# Tuning an antibody against an Rrf2 family transcriptional regulator

The target is a bacterial Rrf2 family transcriptional regulator: MKISTKGRYALRVLMDVALHDNGDYISLKDISTRQDITIKYLEQIVSSLSKSGYLISMRGNNGGYRLAMEPKDCNIGEMLRAIEGNLNPVECVAGDTGIGCPLSNSCTTLPFWKGLDEVVNNYINSYTLQDLIDQN

The starting antibody Fv, with each chain numbered sequentially, is: VH: QVELVQSGAEVKKPGESLKISCKGSGYTFTDFFIGWVRQAPGKGLEWMGIINPKNGLIRYSPSFQGQVTISADKSISTAYLQWSSLKASDTAMYYCARVDVEEYAWTIDYWGQGTLVTVSS VL: DIALTQPASVSGSPGQSITISCTGTSSNIGLYDYVSWYQQHPGKAPKLMIYEVSQRPSGVSNRFSGSKSGNTASLTISGLQAEDEADYYCSSLGGYITKVVFGGGTKLTVL

A model of the two together, with the target as the first chain:
Amino acid sequence: MKISTKGRYALRVLMDVALHDNGDYISLKDISTRQDITIKYLEQIVSSLSKSGYLISMRGNNGGYRLAMEPKDCNIGEMLRAIEGNLNPVECVAGDTGIGCPLSNSCTTLPFWKGLDEVVNNYINSYTLQDLIDQN
Amino acid sequence: QVELVQSGAEVKKPGESLKISCKGSGYTFTDFFIGWVRQAPGKGLEWMGIINPKNGLIRYSPSFQGQVTISADKSISTAYLQWSSLKASDTAMYYCARVDVEEYAWTIDYWGQGTLVTVSS
Amino acid sequence: DIALTQPASVSGSPGQSITISCTGTSSNIGLYDYVSWYQQHPGKAPKLMIYEVSQRPSGVSNRFSGSKSGNTASLTISGLQAEDEADYYCSSLGGYITKVVFGGGTKLTVL
């Protein structure tokens, strides 16, 4: 299992926008400066977050980004899966509908990996963006 | 040629369950959100909630949280609105709506034809 | 919860111009440029007439125009025709959460 750079930066971007919310849009340049993320890569991150419904964008010189939902309504597990696709520890658990592991009939370790997947999902699904804000 | 085709009118009794559908065609279903809008007889439009079919993100209007279930099956380009126990006050026209969340829109650009739900004892 | 305020009815004669107002707050219309207007004829689904305050979708007559000032958006219909008789609803994105807020609707009568 791994969280990609995209997933880690998506979380940092949401935190940044939430923490600096002043009732106006937050500029891409300000996020880039505060988070030390290149503008080019940051554009990919905010595009994914906007298309997924986590940011509201406004284009133009006075544009920027705002949260699309209250931090308490932003589930971290949902957001990470929206950005990463899936977070399964191994491919064997990805296809819950019978197309997962090619070796599922002979894989004696599958129950172990399913258990790990449940723990990961329970953990990330138990957090909201507000919970992360409150820990800072 | 974008089209949202809803399931047909329903006549129900209080306490019965119901699931109505909205099938999108003429576009990539997962590129747009689907909203649901209620219009009681002779009344205005009420926003019920929204779903992103791509990732399953759902958000309800506060008035409808816990009152209905919104879902989608992206494999058949269909969104659903569902009640576990209908009330007489649920009598209304229900519209599905395609919502563009890019391009500064956050607007409903296409509406389904509506599904009339009548709940009477 | 935060409804947009529209007049209950307006009327005009063929060929005249009319304006329908839509008043919200600094949290919706005053904050976002995501104001839309919908036309609804009796028994029909609503149709998008204006989006992003003042933009017309393809196929909508240039007799329909929109604007906003502060917390109030306006729909103007010039050269009124009998077919313009309908209900008109404004909408806006509300707060910073993803929801659409509608106005109460305005019945336009063409006399």

All structures and effects on binding here are computed predictions, presumably reasonable guesses, and none has been measured.

## 1. Light position 97

Problem: Is the variant changing light isoleucine 97 to tryptophan predicted to bind more tightly than the starting design?

Solution: No; predicted binding is far weaker. Light Ile97 rests against target Glu70, whereas with tryptophan the antibody cannot be placed on the target with confidence. The large ring may not fit here, though there is no reliable structure to confirm that. Isoleucine stays.

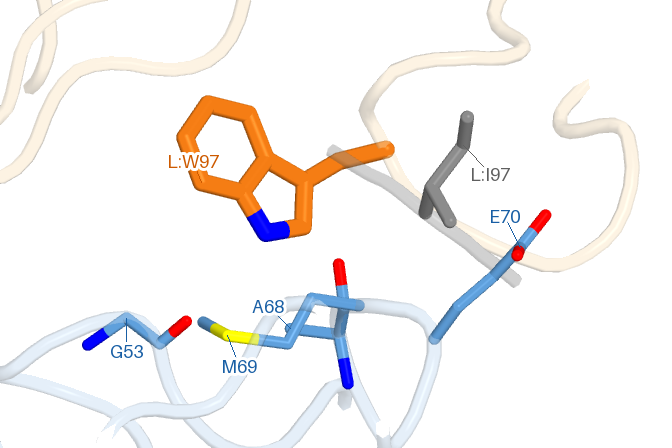
Light isoleucine 97 to tryptophan, with the old side chain gray, the new one orange, and target Gly53, Ala68, Met69 and Glu70 blue. These views use one predicted model apiece and draw its polar contacts as dashes; some don't hold up in repeat predictions, and the text doesn't count them.

## 2. Light position 95

Problem: What happens to binding if we change light glycine 95 to lysine?

Solution: It is predicted to improve greatly. Glycine has no steady contact, while lysine forms a salt bridge with target Asp21 and a backbone hydrogen bond to target Arg66. Its long, positive side chain probably helps by reaching the acidic group. Elsewhere, light Ile97 gains packing against target Ile56 and Ala68. The edit is carried forward.

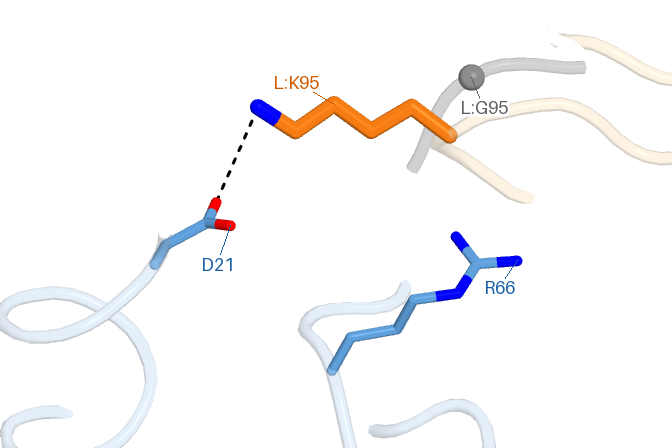
Light glycine 95 to lysine, with target Asp21 and Arg66.

## 3. Heavy position 105

Problem: In short, what is the expected effect of changing heavy alanine 105 to arginine?

Solution: It is expected to enhance binding. Alanine makes no lasting contact, but arginine hydrogen-bonds to target Ser57 and lies against target Arg59. The added reach seems to outweigh the cost of bringing two positive charges together. This variant becomes the best design so far.

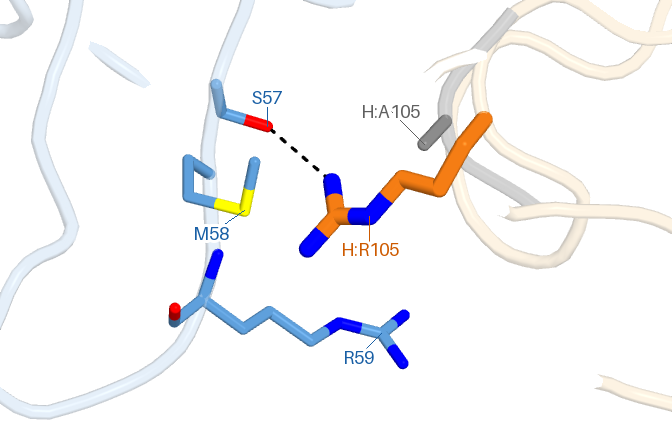
Heavy alanine 105 to arginine, beside target Ser57, Met58 and Arg59.

## 4. Light position 94

Problem: Does changing light glycine 94 to alanine leave binding intact?

Solution: No, it severely impairs predicted binding. The glycine backbone hydrogen-bonds to target Arg66, which alanine only grazes. Glycine allows backbone shapes that other residues resist, and this loop may need one of them. Glycine is retained.

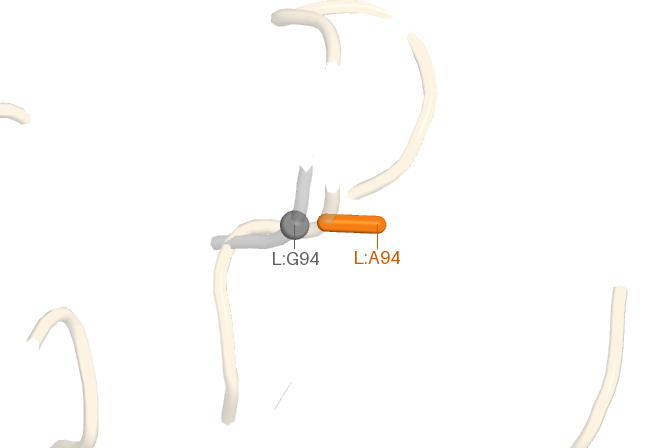
Light glycine 94 to alanine, with no target residue close enough to draw.

## 5. Heavy position 55

Problem: Is changing heavy asparagine 55 to arginine harmful or helpful?

Solution: Harmful, according to the prediction. Asparagine hydrogen-bonds to the backbone of target Ser52 and touches target Ala82. Arginine contacts target Ala82 and Gly85 but gives up that bond, and heavy Asn52 loses its bond to the target Lys51 backbone. The new packing apparently cannot replace well-placed hydrogen bonds, so asparagine stays.

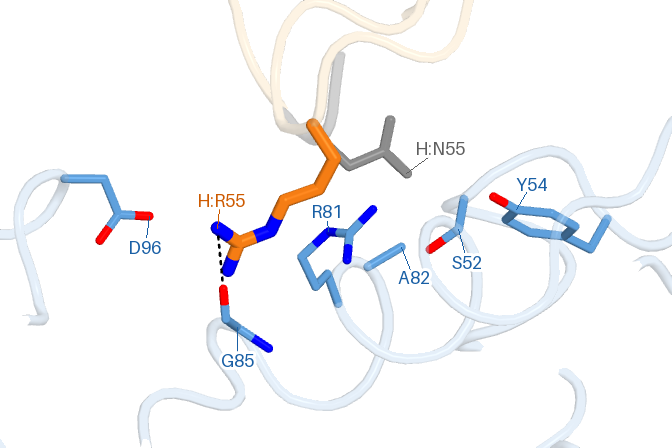
Heavy asparagine 55 to arginine, near target Ser52, Ala82 and Gly85.

## 6. Heavy positions 57 and 102, light position 97

Problem: Does a variant combining heavy leucine 57 to phenylalanine, heavy glutamate 102 to aspartate and light isoleucine 97 to valine bind more tightly than the best design so far?

Solution: No; modelled binding is much weaker. Heavy Phe57 keeps leucine's contact with target Met69 but loses Gly53. Heavy Asp102 still touches target Lys51, without glutamate's salt bridge. Light Val97 keeps the backbone bond to target Ala68 but loses isoleucine's packing on Ile56 and Ala68.

Heavy Asn52 and Asn55 also lose their bonds to the target Ser52 backbone. No single edit can be blamed, and none is kept.

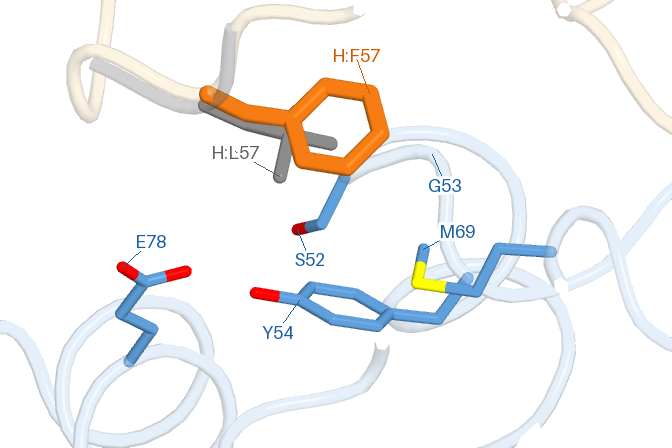
Heavy leucine 57 to phenylalanine, near target Gly53, Tyr54 and Met69.

## 7. Heavy positions 52 and 59, light position 34

Problem: What happens if we go with heavy asparagine 52 to glutamate, heavy arginine 59 to tyrosine and light tyrosine 34 to isoleucine?

Solution: Predicted binding gets far weaker. Beforehand, heavy Asn52 bonds to the target backbone at Lys51 and Ser52, and light Tyr34 does so at Ser57. Heavy Arg59 bonds to the target Asp73 backbone and pairs with target Glu78. The variant yields no trustworthy arrangement of the complex, so contacts cannot show which edit matters most. All three are dropped.

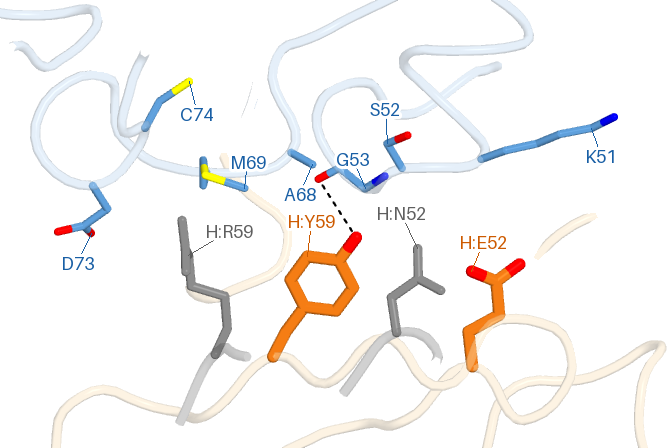
Heavy arginine 59 to tyrosine and heavy asparagine 52 to glutamate, near target Lys51, Ser52, Met69 and Asp73.

## 8. Light position 95

Problem: Briefly, what should we expect from changing light lysine 95 to tyrosine?

Solution: It is expected to diminish binding. Tyrosine hydrogen-bonds to target Asp21 and Arg66 and leans on the latter, but being neutral, it cannot reproduce lysine's salt bridge to Asp21. That suggests charge matters here, although heavy Arg59 also loses its salt bridge with target Glu78. Lysine remains.

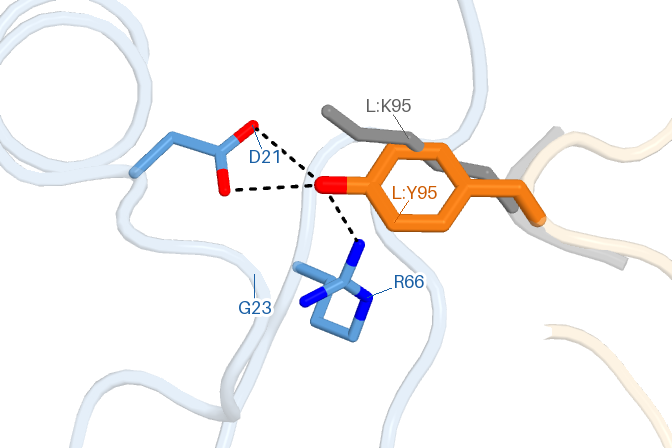
Light lysine 95 to tyrosine, with target Asp21, Gly23 and Arg66.

## 9. Light position 94

Problem: Is binding preserved when we change light glycine 94 to tyrosine?

Solution: No, computed binding falls sharply. Tyrosine loses glycine's backbone bond to target Arg66 and finds no steady partner, while neighbouring light Lys95 loses its salt bridge to target Asp21. With both a small and a large replacement faring badly, the loop probably depends on glycine's flexibility or lack of bulk. Glycine stays.

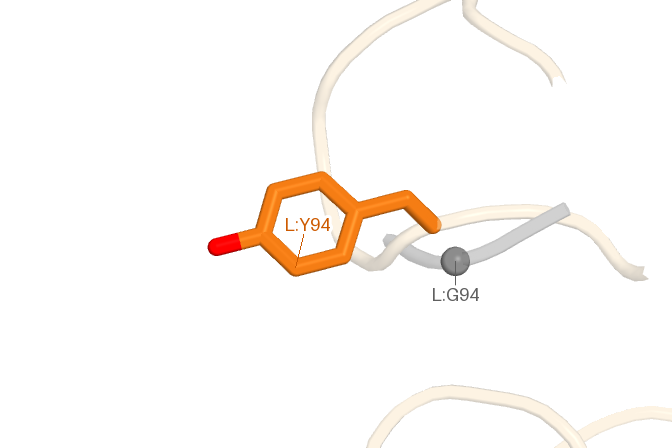
Light glycine 94 to tyrosine, with no target residue near enough to show.

## 10. Heavy position 55

Problem: Does changing heavy asparagine 55 to glutamine help or harm?

Solution: It harms predicted binding. Glutamine still touches target Ala82 but misses asparagine's hydrogen bond to the target Ser52 backbone. It carries the same amide one carbon farther out, so, as with arginine, excess length is a likely cause. The edit is set aside.

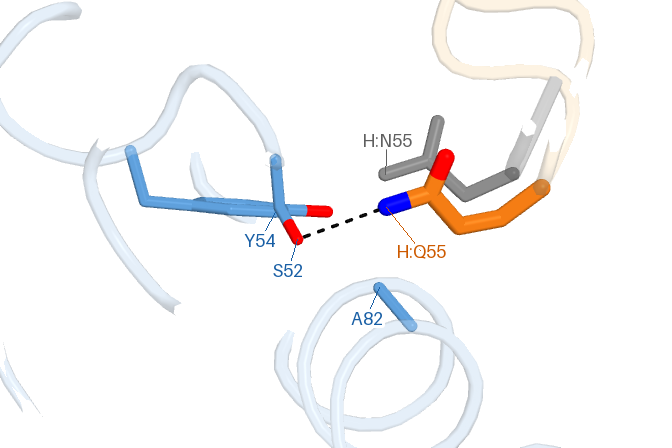
Heavy asparagine 55 to glutamine, beside target Ser52, Tyr54 and Ala82.

## 11. Heavy position 103

Problem: Does the heavy glutamate 103 to aspartate variant hold the target more tightly than the best design so far?

Solution: No; binding is predicted to be weaker. Either residue only brushes target Arg59, so their own contacts do not explain the result. The cause may be indirect: among other shifts, heavy Arg59 loses its salt bridge to target Glu78, and heavy Trp106 loses contact with target Gly53. Glutamate is retained.

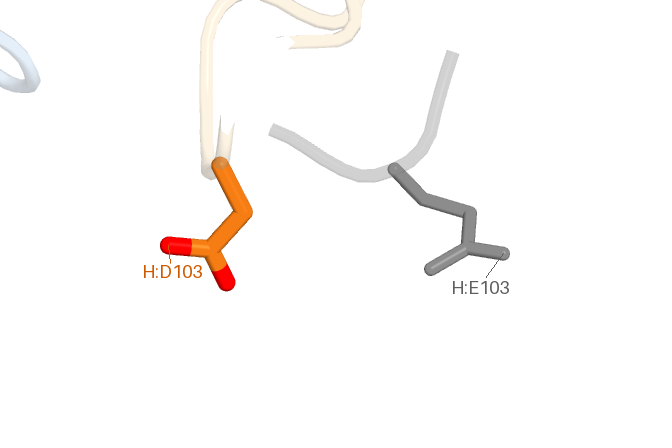
Heavy glutamate 103 to aspartate, with the old binder laid onto the new pose and no target residue close enough to draw.

## 12. Heavy position 105

Problem: What happens to binding if we change heavy arginine 105 to glutamine?

Solution: Nothing really; the prediction is roughly unchanged. Glutamine still lies against target Arg59, shedding both the hydrogen bond to target Ser57 and the close approach of like charges. Heavy Glu102 gains a backbone bond to target Arg59. These changes may cancel, suggesting that reach counts for more than positive charge here. The best design so far keeps arginine.

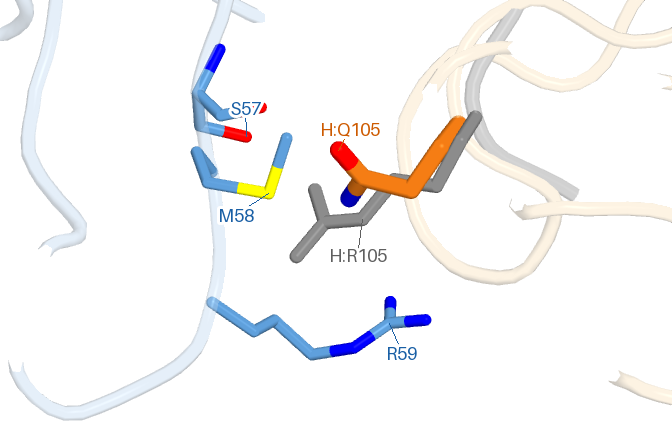
Heavy arginine 105 to glutamine, with target Ser57, Met58 and Arg59.

## 13. Heavy position 33

Problem: What is the expected effect of changing heavy phenylalanine 33 to leucine?

Solution: It is expected to diminish binding greatly. Phenylalanine sits against target Gly53, while leucine makes no stable contact. A target glycine leaves its backbone exposed, and a broad, flat ring probably covers that surface where a shorter, branched side chain cannot. Phenylalanine stays.

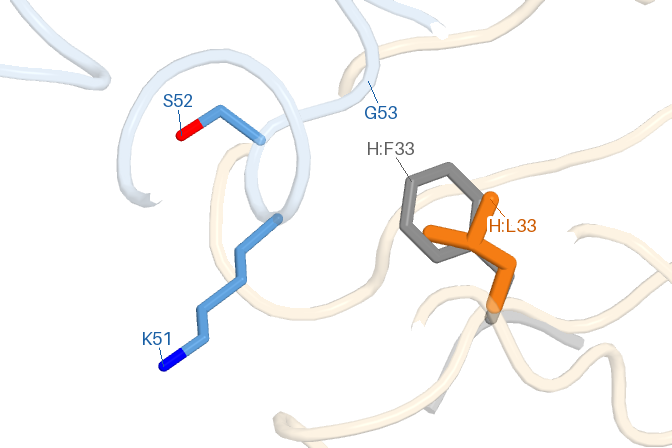
Heavy phenylalanine 33 to leucine, near target Lys51, Ser52 and Gly53.

## 14. Heavy position 102, light positions 32 and 98

Problem: Does combining heavy glutamate 102 to aspartate, light tyrosine 32 to asparagine and light threonine 98 to serine leave binding intact?

Solution: Yes, and it improves predicted binding. Heavy Asp102 hardly reaches target Lys51, giving up glutamate's packing and salt bridge. Light Tyr32 rests on target Tyr25 and Arg66, whereas asparagine only skims Tyr25 and Met58. Light position 98 has no steady contact either way.

These local changes do not explain the gain, which may come from the interface resettling. Heavy Leu57 now meets target Tyr54, heavy Glu103 hydrogen-bonds to target Tyr65, and the charge of heavy Arg105 no longer sits near target Arg59. Heavy Arg59 gains packing on target Asp73 but loses its bridge to Glu78. All three edits are kept, and none can be credited alone.

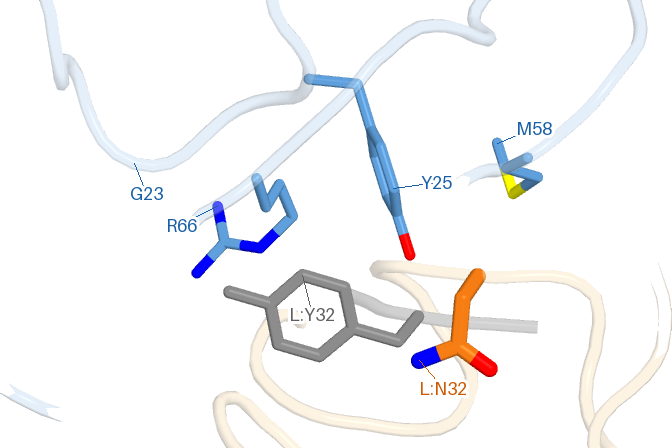
Light tyrosine 32 to asparagine, with target Gly23, Tyr25, Met58 and Arg66.

## What the predictions favor

The best design overall is variant 14: VH: QVELVQSGAEVKKPGESLKISCKGSGYTFTDFFIGWVRQAPGKGLEWMGIINPKNGLIRYSPSFQGQVTISADKSISTAYLQWSSLKASDTAMYYCARVDVDEYRWTIDYWGQGTLVTVSS VL: DIALTQPASVSGSPGQSITISCTGTSSNIGLNDYVSWYQQHPGKAPKLMIYEVSQRPSGVSNRFSGSKSGNTASLTISGLQAEDEADYYCSSLGKYISKVVFGGGTKLTVL

It carries heavy Asp102 and Arg105 with light Asn32, Lys95 and Ser98, and is predicted to bind far better than the start.

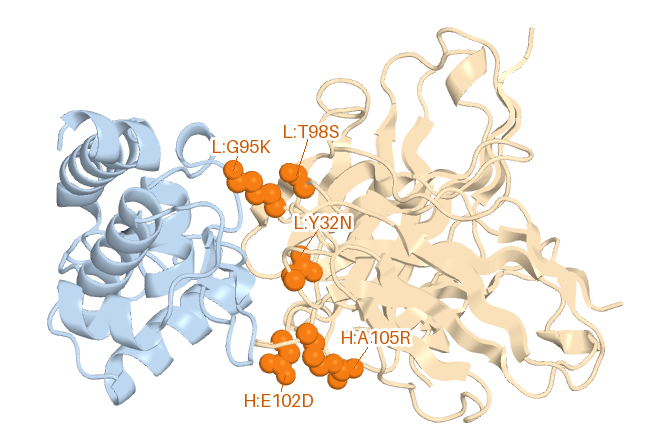
The whole final complex, with the target pale blue, the binder pale orange and side chains that differ from the start as orange spheres.

On the heavy chain, the predictions favor a close fit around target Ser52 and Gly53: an aromatic ring at position 33 and a short amide at 55 that bonds to the target backbone. Heavy Asn52, heavy Arg59 and light Tyr34 also bond to the target backbone, and heavy Leu57 adds hydrophobic packing, though these four are edited only in combinations. Heavy 103 does better with glutamate than aspartate, and heavy 105 suits a long polar side chain, either arginine or glutamine.

On the light chain, they favor glycine at 94, a positive lysine at 95, and isoleucine at 97 against target Ile56 and Ala68. The case for light Lys95 and heavy Arg105 rests on their single-edit variants, since neither is among the main contacts of the final model.

The predictions argue against adding a side chain at light 94, tryptophan at light 97, extra length at heavy 55, and trading the ring at heavy 33 for leucine.